# Substitutions in an antibody Fv against a Kocuria HEAT repeat protein

The target was a HEAT repeat domain-containing protein from Kocuria. Its modelled site spanned two helices and their adjoining loops, with hydrophobic side chains lying beside charged ones.

Target sequence: MIGVRPVPGAAPVVRERLAQETDPRALTAFVGALGWVGGAQDLAVLSELARHRDESVALAAVESLERLGLPASVAALGPLVEDTRPRLAERAAVALTELGPAGRERLLGALDGDTPAVRPAHYALQLSAMRGAGRGVA

Starting Fv: VH: EVQLVESGGGLVKPGGSLKLSCAASGFTFSMYMMSWVRQTPEKRLELVAHIRGGGSNKYYPDTVKGRFTISRDNAKNTLYLQMSSLKSEDTAMYYCTRLDLSYYAAAYWGQGTTLTVSS VL: DIVMTQSHKFMSTSVGDRVSITCKASQDVKKYVAWYQQRPGQSPKLLIYSASTRETGVPDRFTGSGSGTDFTFTISSVQAEDLAVYYCQQNYKLPYTFGGGTKLEIK

Here is the predicted structure of the unmutated complex.
């Protein structure tokens, strides 16, 4: 699904397939597709799937929340920075850096706490600063 | 808010039939796994039917297989449980539940509807 | 079917005490265990999922632990409103079976 161009009208088909799918590999693909063809109505479903027991599904949901790029994506991703799975927590933190000032403020708030979010937040903010230095524009 | 409201319970004689309904609101019904869970007079909880969002993937434990049928009407946001060949052991409070997509526990429960099977 | 066993049907405690309820699975269920609270006259309410993760809005005094076959639910400082029956459930393999329940009585 990553790199597939959106097909107009595909969202209902993706939702229908996702709702029935039990195979983790196929589920990962449909969750990823929803980031390309979906919208605000899919935020609740993607937010739940971002905590999925299969890590590939969870990672795909985080990527899709980031791709949708909606204000509510920040609220959905924030709690995941504390997830006990390191790759997922880091991916959520990185996604937050791509969601504007609200995402950055969520991560900065995590640095002030004494929670599992401190390390993923620190990593994501440092990575963002390195990329920003290369880009130069605010 | 998520709401689940069961209906259709009542008193039925052994061998009888009854259909339960669960009206759902506050979420995208067609995306979520749903289950019927019953609570016996002894306060035991048992999953008796399970259905995925599209309506085609269903599961029944052996205790009710062949007698109970779960179904859903995604256009009406309604879950059903058709029960036949009822036994006294089926006497229980029946709950409609919505399962979380990630950890498969019942995050939402209705208030339940009571089935009594008595001669 | 995976059998979930709660060895104590009843436990008596006092406000402020620490209480632990155990649940044993008949086979490895990884960490896929949920805990529910059912107060008198109410529907069950999810408190803990994935063995140790609190559901949103659940007070810190409720914790869960364990993996594999042995699971524990703990109330660190019992409150009067914690009078309820507590159920474990495995979410690993259908049917998602429940334990028999443990009724917590407050003296």
């Amino acid at each position: 699904m990553i790199g597939v161009r959106p097909v107009p009208g595909a969202a209902p088909v993706v939702r229908e397939r996702l709702a029935q799918e039990t195979d983790p590999r196929a589920l990962t693909a449909f969750v990823g597709a929803l980031g390309w063809v979906g919208g605000a109505q899919d935020l609740a479903v993607l937010s739940e799937l971002a905590r999925h027991r299969d890590e590939s599904v969870a990672l795909a949901a985080v990527e899709s929340l980031e791709r949708l790029g909606l204000p509510a994506s920040v609220a959905a991703l924030g709690p995941l920075v504390e997830d006990t799975r390191p790759r997922l927590a880091e991916r959520a933190a990185v996604a937050l850096t791509e969601l504007g000032p609200a995402g950055r403020e969520r991560l900065l708030g995590a640095l002030d706490g004494d929670t599992p979010a401190v390390r993923p937040a620190h990593y994501a903010l440092q990575l963002s600063a390195m990329r920003g230095a290369g880009r130069g524009v605010a | 808010e998520v709401q689940l409201v069961e209906s259709g319970g009542g008193l039925v004689k052994p061998g009888g039939s009854l259909k339960l309904s669960c009206a759902a609101s506050g979420f995208t019904f067609s995306m979520y796994m749903m289950s019927w869970v019953r609570q016996t007079p002894e306060k035991r909880l048992e999953l008796v039917a399970h259905i995925r969002g599209g309506g085609s993937n269903k599961y029944y434990p052996d205790t009710v297989k062949g007698r109970f049928t779960i179904s859903r009407d995604n256009a009406k946001n309604t879950l059903y449980l058709q029960m036949s060949s009822l036994k006294s052991e089926d006497t229980a409070m029946y709950y409609c539940t919505r399962l979380d997509l990630s950890y498969y526990a019942a995050a939402y429960w209705g208030q339940g509807t009571t089935l009594t099977v008595s001669s | 079917d995976i059998v979930m066993t709660q060895s104590h049907k009843f436990m008596s405690t006092s406000v402020g005490d620490r209480v632990s309820i155990t649940c044993k699975a008949s086979q490895d269920v990884k960490k896929y265990v949920a805990w529910y609270q059912q107060r008198p006259g109410q529907s069950p309410k999810l408190l803990i999922y994935s063995a140790s993760t609190r559901e949103t809005g659940v007070p810190d005094r409720f914790t869960g632990s364990g993996s594999g076959t042995d699971f524990t639910f703990t109330i660190s400082s019992v409150q009067a409103e914690d009078l309820a029956v507590y159920y474990c459930q495995q979410n690993y393999k259908l049917p998602y079976t429940f334990g028999g329940g443990t009724k917590l009585e407050i003296k």

The prefixes H: and L: mark the binder's heavy and light chains, and unprefixed residues belong to the target. Numbering is sequential along each chain. Every structure and every verdict on binding came from computation, not measurement.

In the starting model, heavy CDR1 lay across both helices, heavy CDR2 met the stretch from A19 to T22, and heavy CDR3 ran from V45 to R53. The light chain also reached R53. Each round altered the template, meaning the best design so far.

## Round 1: L:N91S

L:N91, in light CDR3, hydrogen-bonded to R53 through its backbone. With serine there, predicted binding was weaker, and the template was kept. The variant could not be placed reliably on the target. Since the original bond used the backbone, asparagine may have mattered indirectly, by shaping the loop.

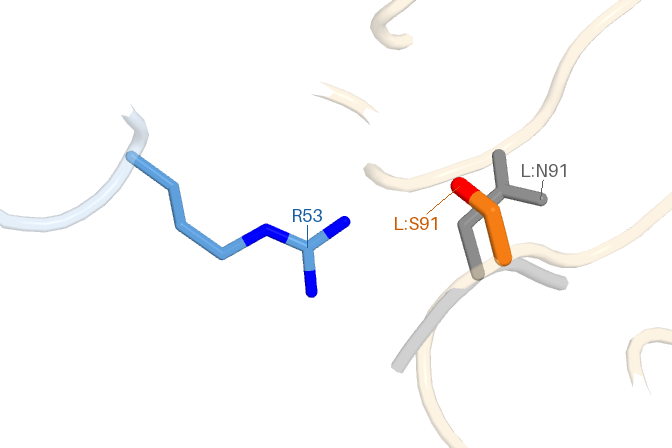
L:N91S beside R53, with the old side chain in gray, the new one in orange and the target in blue. These views use one predicted model apiece and draw its polar contacts as dashes; the text follows the consensus of the predictions, so the two can differ.

## Round 2: H:Y32F

H:Y32, in heavy CDR1, rested against V45 and E48 and hydrogen-bonded to E48. Predicted affinity fell sharply with phenylalanine, and the substitution was dropped. No dependable binding geometry emerged. Phenylalanine lacks only the hydroxyl, which suggested that the bond to E48 was an important anchor.

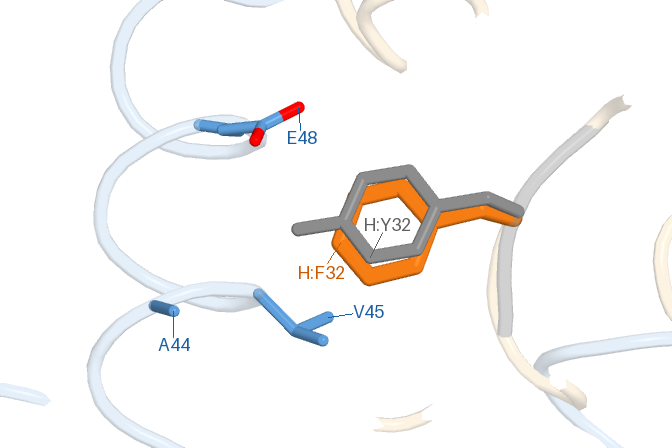
H:Y32F with A44, V45 and E48.

## Round 3: H:Y32R, H:L101F and H:S102R

H:Y32 shared V45 and E48 with H:L101 of heavy CDR3, which also contacted L49. H:S102 lay against R51 and H52 and hydrogen-bonded to the backbones of E48, H52 and R53. The triple variant ranked far lower and was discarded. Its position on the target was uncertain. Larger side chains may have crowded this closely fitted patch, although losing the tyrosine hydroxyl could have been enough.

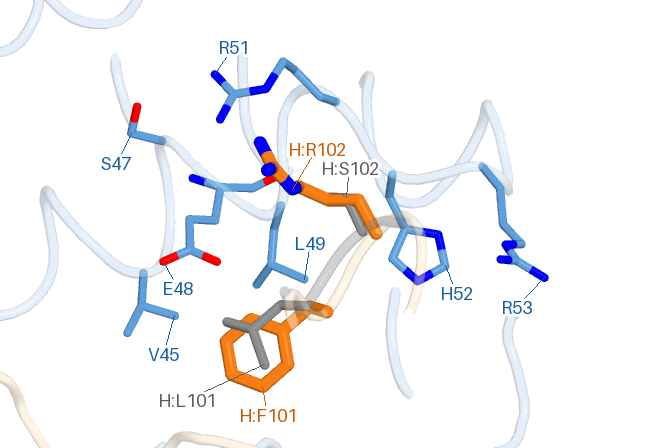
H:S102R and H:L101F laid onto the template's pose, near V45, E48, L49 and R51 to R53.

## Round 4: H:R52N and H:A106S

H:R52, in heavy CDR2, hydrogen-bonded to the E21 backbone and leaned on T22, while H:A106, in heavy CDR3, had no lasting target contact. The pair was computed to be favorable and entered the template.

H:N52 bonded to the Q20 backbone, H:N57 lost its own bond there, and H:S106 stayed out of the interface. A short amide may have suited this helix end better than a long, charged arginine, but neither substitution was tested alone.

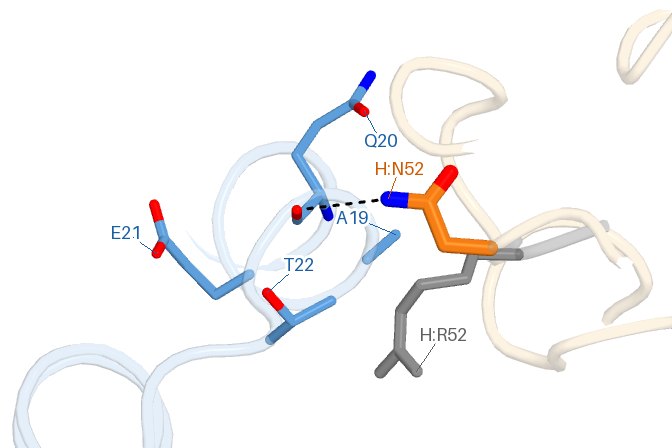
H:R52N with A19, Q20, E21 and T22.

## Round 5: H:M31A, H:S56H and L:Y92W

H:M31, in heavy CDR1, nestled among R15, L18, A19 and V45. H:S56, in heavy CDR2, hydrogen-bonded to Q20, and L:Y92, in light CDR3, grazed R53. Predicted binding was much weaker after the three substitutions, so the template stood.

The Fv adopted a different pose, with L:W92 against V118, R119 and H122, H:A31 just reaching R87, and H:H56 without a stable partner. Removing methionine's hydrophobic bulk may have loosened the original site, though the three effects could not be separated.

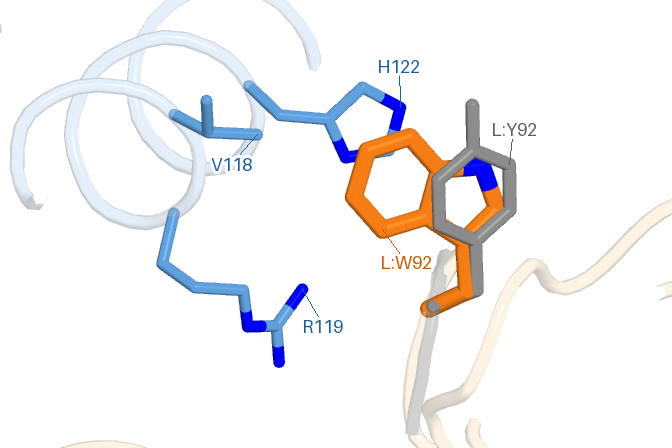
L:Y92W with V118, R119 and H122, with the earlier binder laid onto the new pose.

## Round 6: L:Y92D

L:Y92 still made only glancing contact with R53. Predicted affinity rose with aspartate, which was carried forward. The backbone of L:D92 hydrogen-bonded to R53. A negative charge near arginine could have helped, or a smaller side chain could simply have let the loop settle closer.

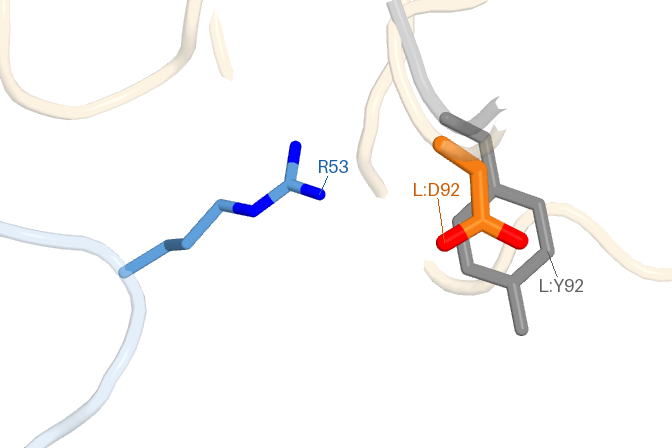
L:Y92D beside R53.

## Round 7: H:D100S

H:D100, in heavy CDR3, held its carboxylate close to that of E48. The serine variant ranked higher and became the template. H:S100 only brushed E48, while H:Y32 regained packing against that glutamate. The likely benefit was relief of charge repulsion beside a residue that several binder groups engaged.

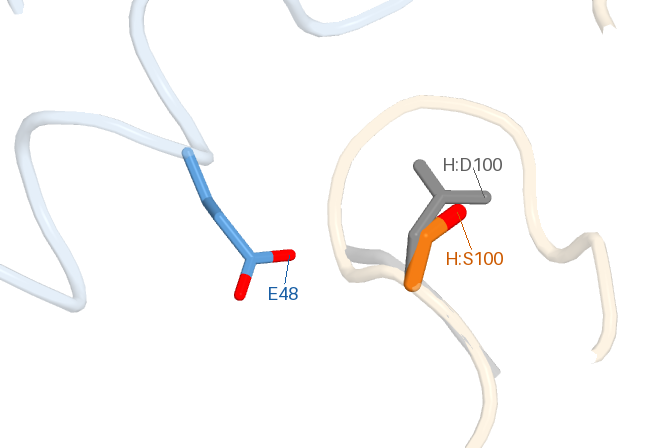
H:D100S beside E48.

## Round 8: H:M31F

H:M31 bridged the helices, touching R15, L18, A19 and V45. Phenylalanine was predicted to be harmful, and methionine stayed. The ring kept R15, L18 and V45 but lost A19, and H:Y32 no longer packed against E48. A flexible side chain probably followed this surface better than a rigid ring.

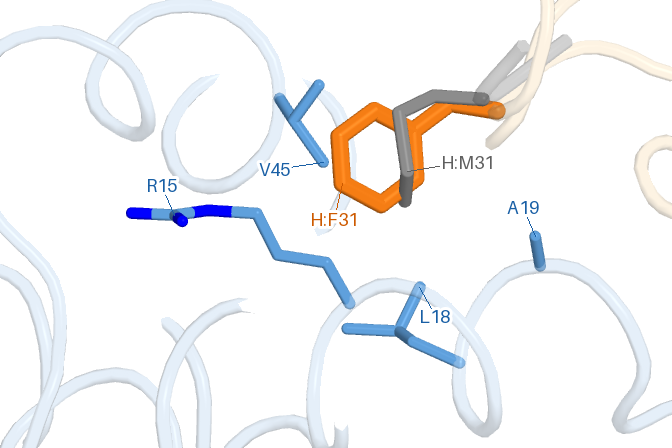
H:M31F among R15, L18, A19 and V45.

## Round 9: H:Y103W and L:N91F

Both original residues met R53, H:Y103 of heavy CDR3 through packing and L:N91 through a backbone hydrogen bond. Together the substitutions were computed to be unfavorable, and neither was kept.

Both R53 contacts survived, and H:W103 added a hydrogen bond to the R51 backbone. The contacts therefore did not explain the result.

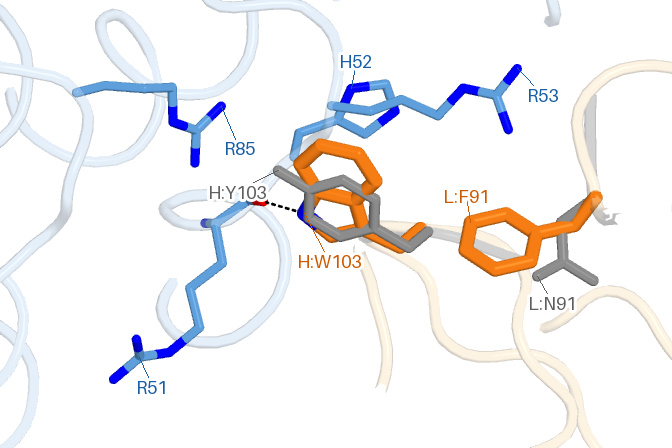
H:Y103W and L:N91F with R51, H52, R53 and R85.

## Round 10: H:T28A, H:S56N and H:N57S

H:T28, in heavy CDR1, had no persistent target contact. In heavy CDR2, H:S56 bonded to Q20 through both backbone and side chain, and H:N57 skimmed the same residue. Predicted binding was stronger, and all three substitutions joined the template.

H:N56 packed against Q20 and bonded to its backbone, while H:A28 and H:S57 had no stable contacts. H:Y32 picked up packing on V45, and H:G53 lost its backbone bond to A19. A closer fit around Q20 was a plausible cause, but the gain belonged to the set.

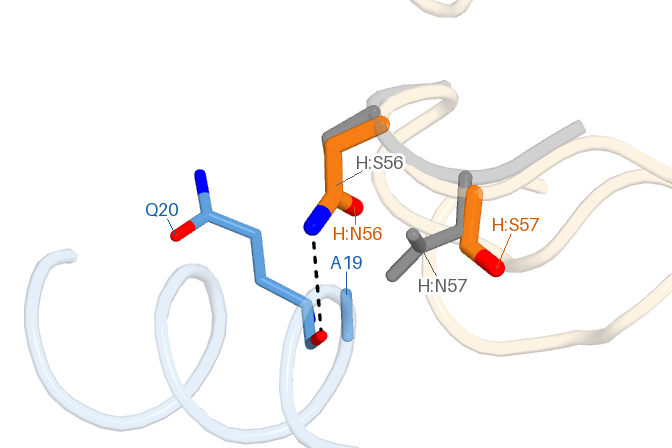
H:S56N and H:N57S near A19 and Q20.

## Round 11: L:Y49A

The framework residue L:Y49 lay at the rim, scarcely reaching R51. Alanine left predicted affinity about the same, and the template was retained. L:A49 had no consistent contact, suggesting that the ring had contributed little to this interface.

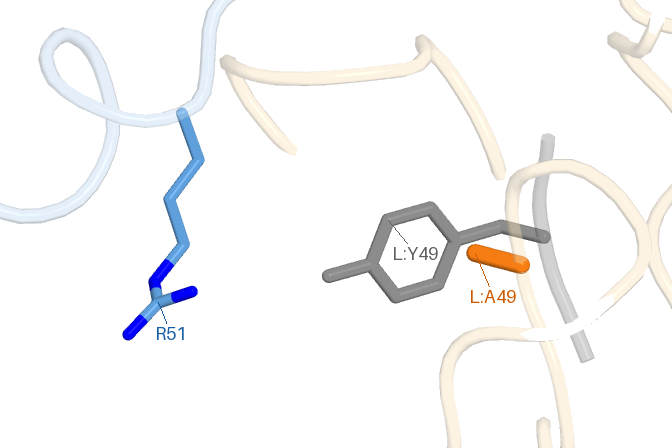
L:Y49A near R51.

## Round 12: H:S30R and L:D92S

H:S30, in heavy CDR1, brushed A19, and L:D92 by now touched R53 only lightly. The pair was predicted to be harmless but offered no clear gain and was not adopted.

Both new residues kept those marginal contacts, and the H:Y103 backbone gained a bond to R53. Unless the two effects cancelled, the benefit in round 6 may have owed more to small size than to charge.

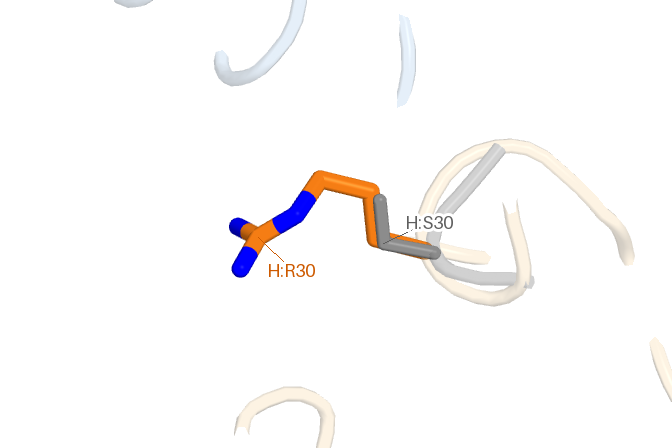
H:S30R, with no target residue close enough to be drawn.

## Round 13: H:G54K and H:R98E

H:G54, in heavy CDR2, shared a backbone hydrogen bond with A19, and H:R98, in heavy CDR3, formed a salt bridge with E48. The double variant ranked lower and was set aside.

H:K54 kept the A19 bond, packed against E16 and Q20, and formed a salt bridge with E16. H:E98 had no stable target contact, H:Y32 lost its packing on V45, and the heavy CDR2 hydrogen bonds rearranged. Reversing the charge that had paired with E48 probably cost more than the new bridge returned, although lysine may also have disturbed its loop.

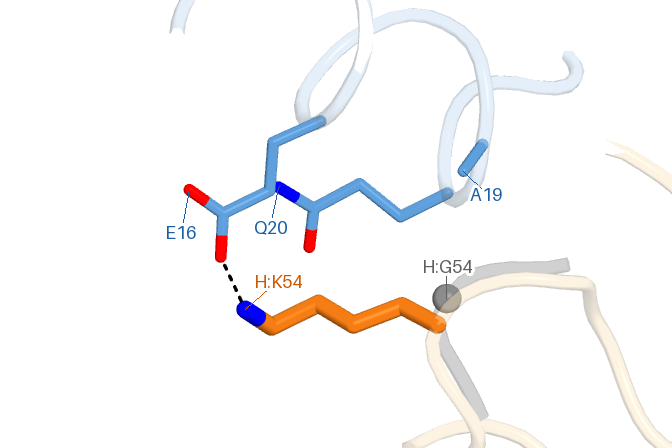
H:G54K with E16, A19 and Q20.

## Round 14: H:S100K and H:S102Q

H:S100 grazed E48, while H:S102 lay against R51 and shared a backbone hydrogen bond with R53. Predicted affinity fell steeply, leaving the template unchanged.

H:K100 formed no salt bridge and hardly reached E48. H:Q102 kept the R53 bond and spread across E48, R51 and H52, and the H:Y103 backbone gained a bond to R53. These contacts did not account for the loss, though the longer side chains may have strained the loop.

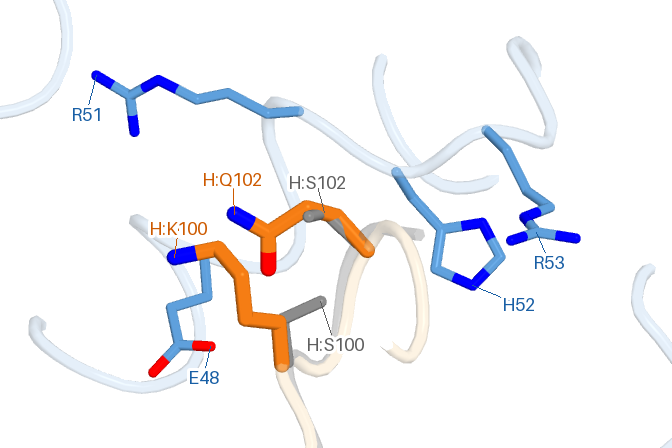
H:S102Q and H:S100K with E48, R51, H52 and R53.

## The final design

The round 10 template was the best overall and ranked far higher than the start, with a confidently predicted interface. It carried H:T28A, H:R52N, H:S56N, H:N57S, H:D100S, H:A106S and L:Y92D.

Final Fv: VH: EVQLVESGGGLVKPGGSLKLSCAASGFAFSMYMMSWVRQTPEKRLELVAHINGGGNSKYYPDTVKGRFTISRDNAKNTLYLQMSSLKSEDTAMYYCTRLSLSYYASAYWGQGTTLTVSS VL: DIVMTQSHKFMSTSVGDRVSITCKASQDVKKYVAWYQQRPGQSPKLLIYSASTRETGVPDRFTGSGSGTDFTFTISSVQAEDLAVYYCQQNDKLPYTFGGGTKLEIK

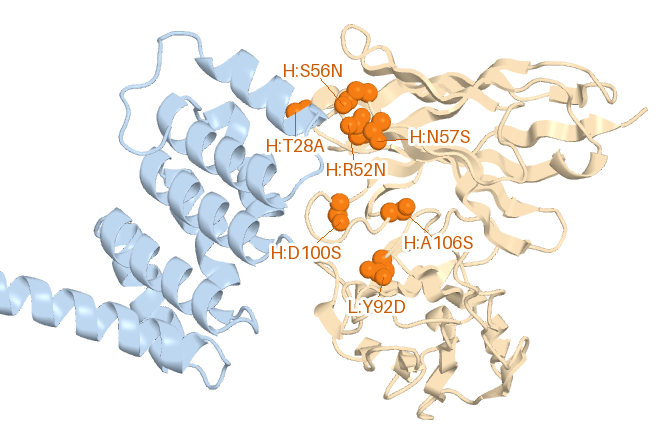
The final complex, with the target in pale blue, the binder in pale orange and side chains that differ from the start as orange spheres.

## What this target wanted from a binder

The predictions favored an interface built around E48, with a tyrosine hydroxyl at H:32, arginine at H:98 and a small neutral residue at H:100. Flexible methionine at H:31 and leucine at H:101 covered the neighboring hydrophobic surface of L18, V45 and L49.

On one flank, the favored designs met the exposed backbone of A19 and Q20 with asparagines at H:52 and H:56 and the backbone of H:G54. On the other, they surrounded R53 with the rings of H:Y103, H:Y104 and L:Y32 and the backbones of H:S102 and L:N91, with a small polar residue preferred at L:92.

The predictions argued against removing the H:Y32 hydroxyl, placing acids near E48, putting phenylalanine at H:31 or swapping L:N91 for serine. Combinations that enlarged H:100 to H:102 or included alanine at H:31 also fared poorly. Extra contacts alone did not signal stronger predicted binding, since several lower-ranked variants gained them.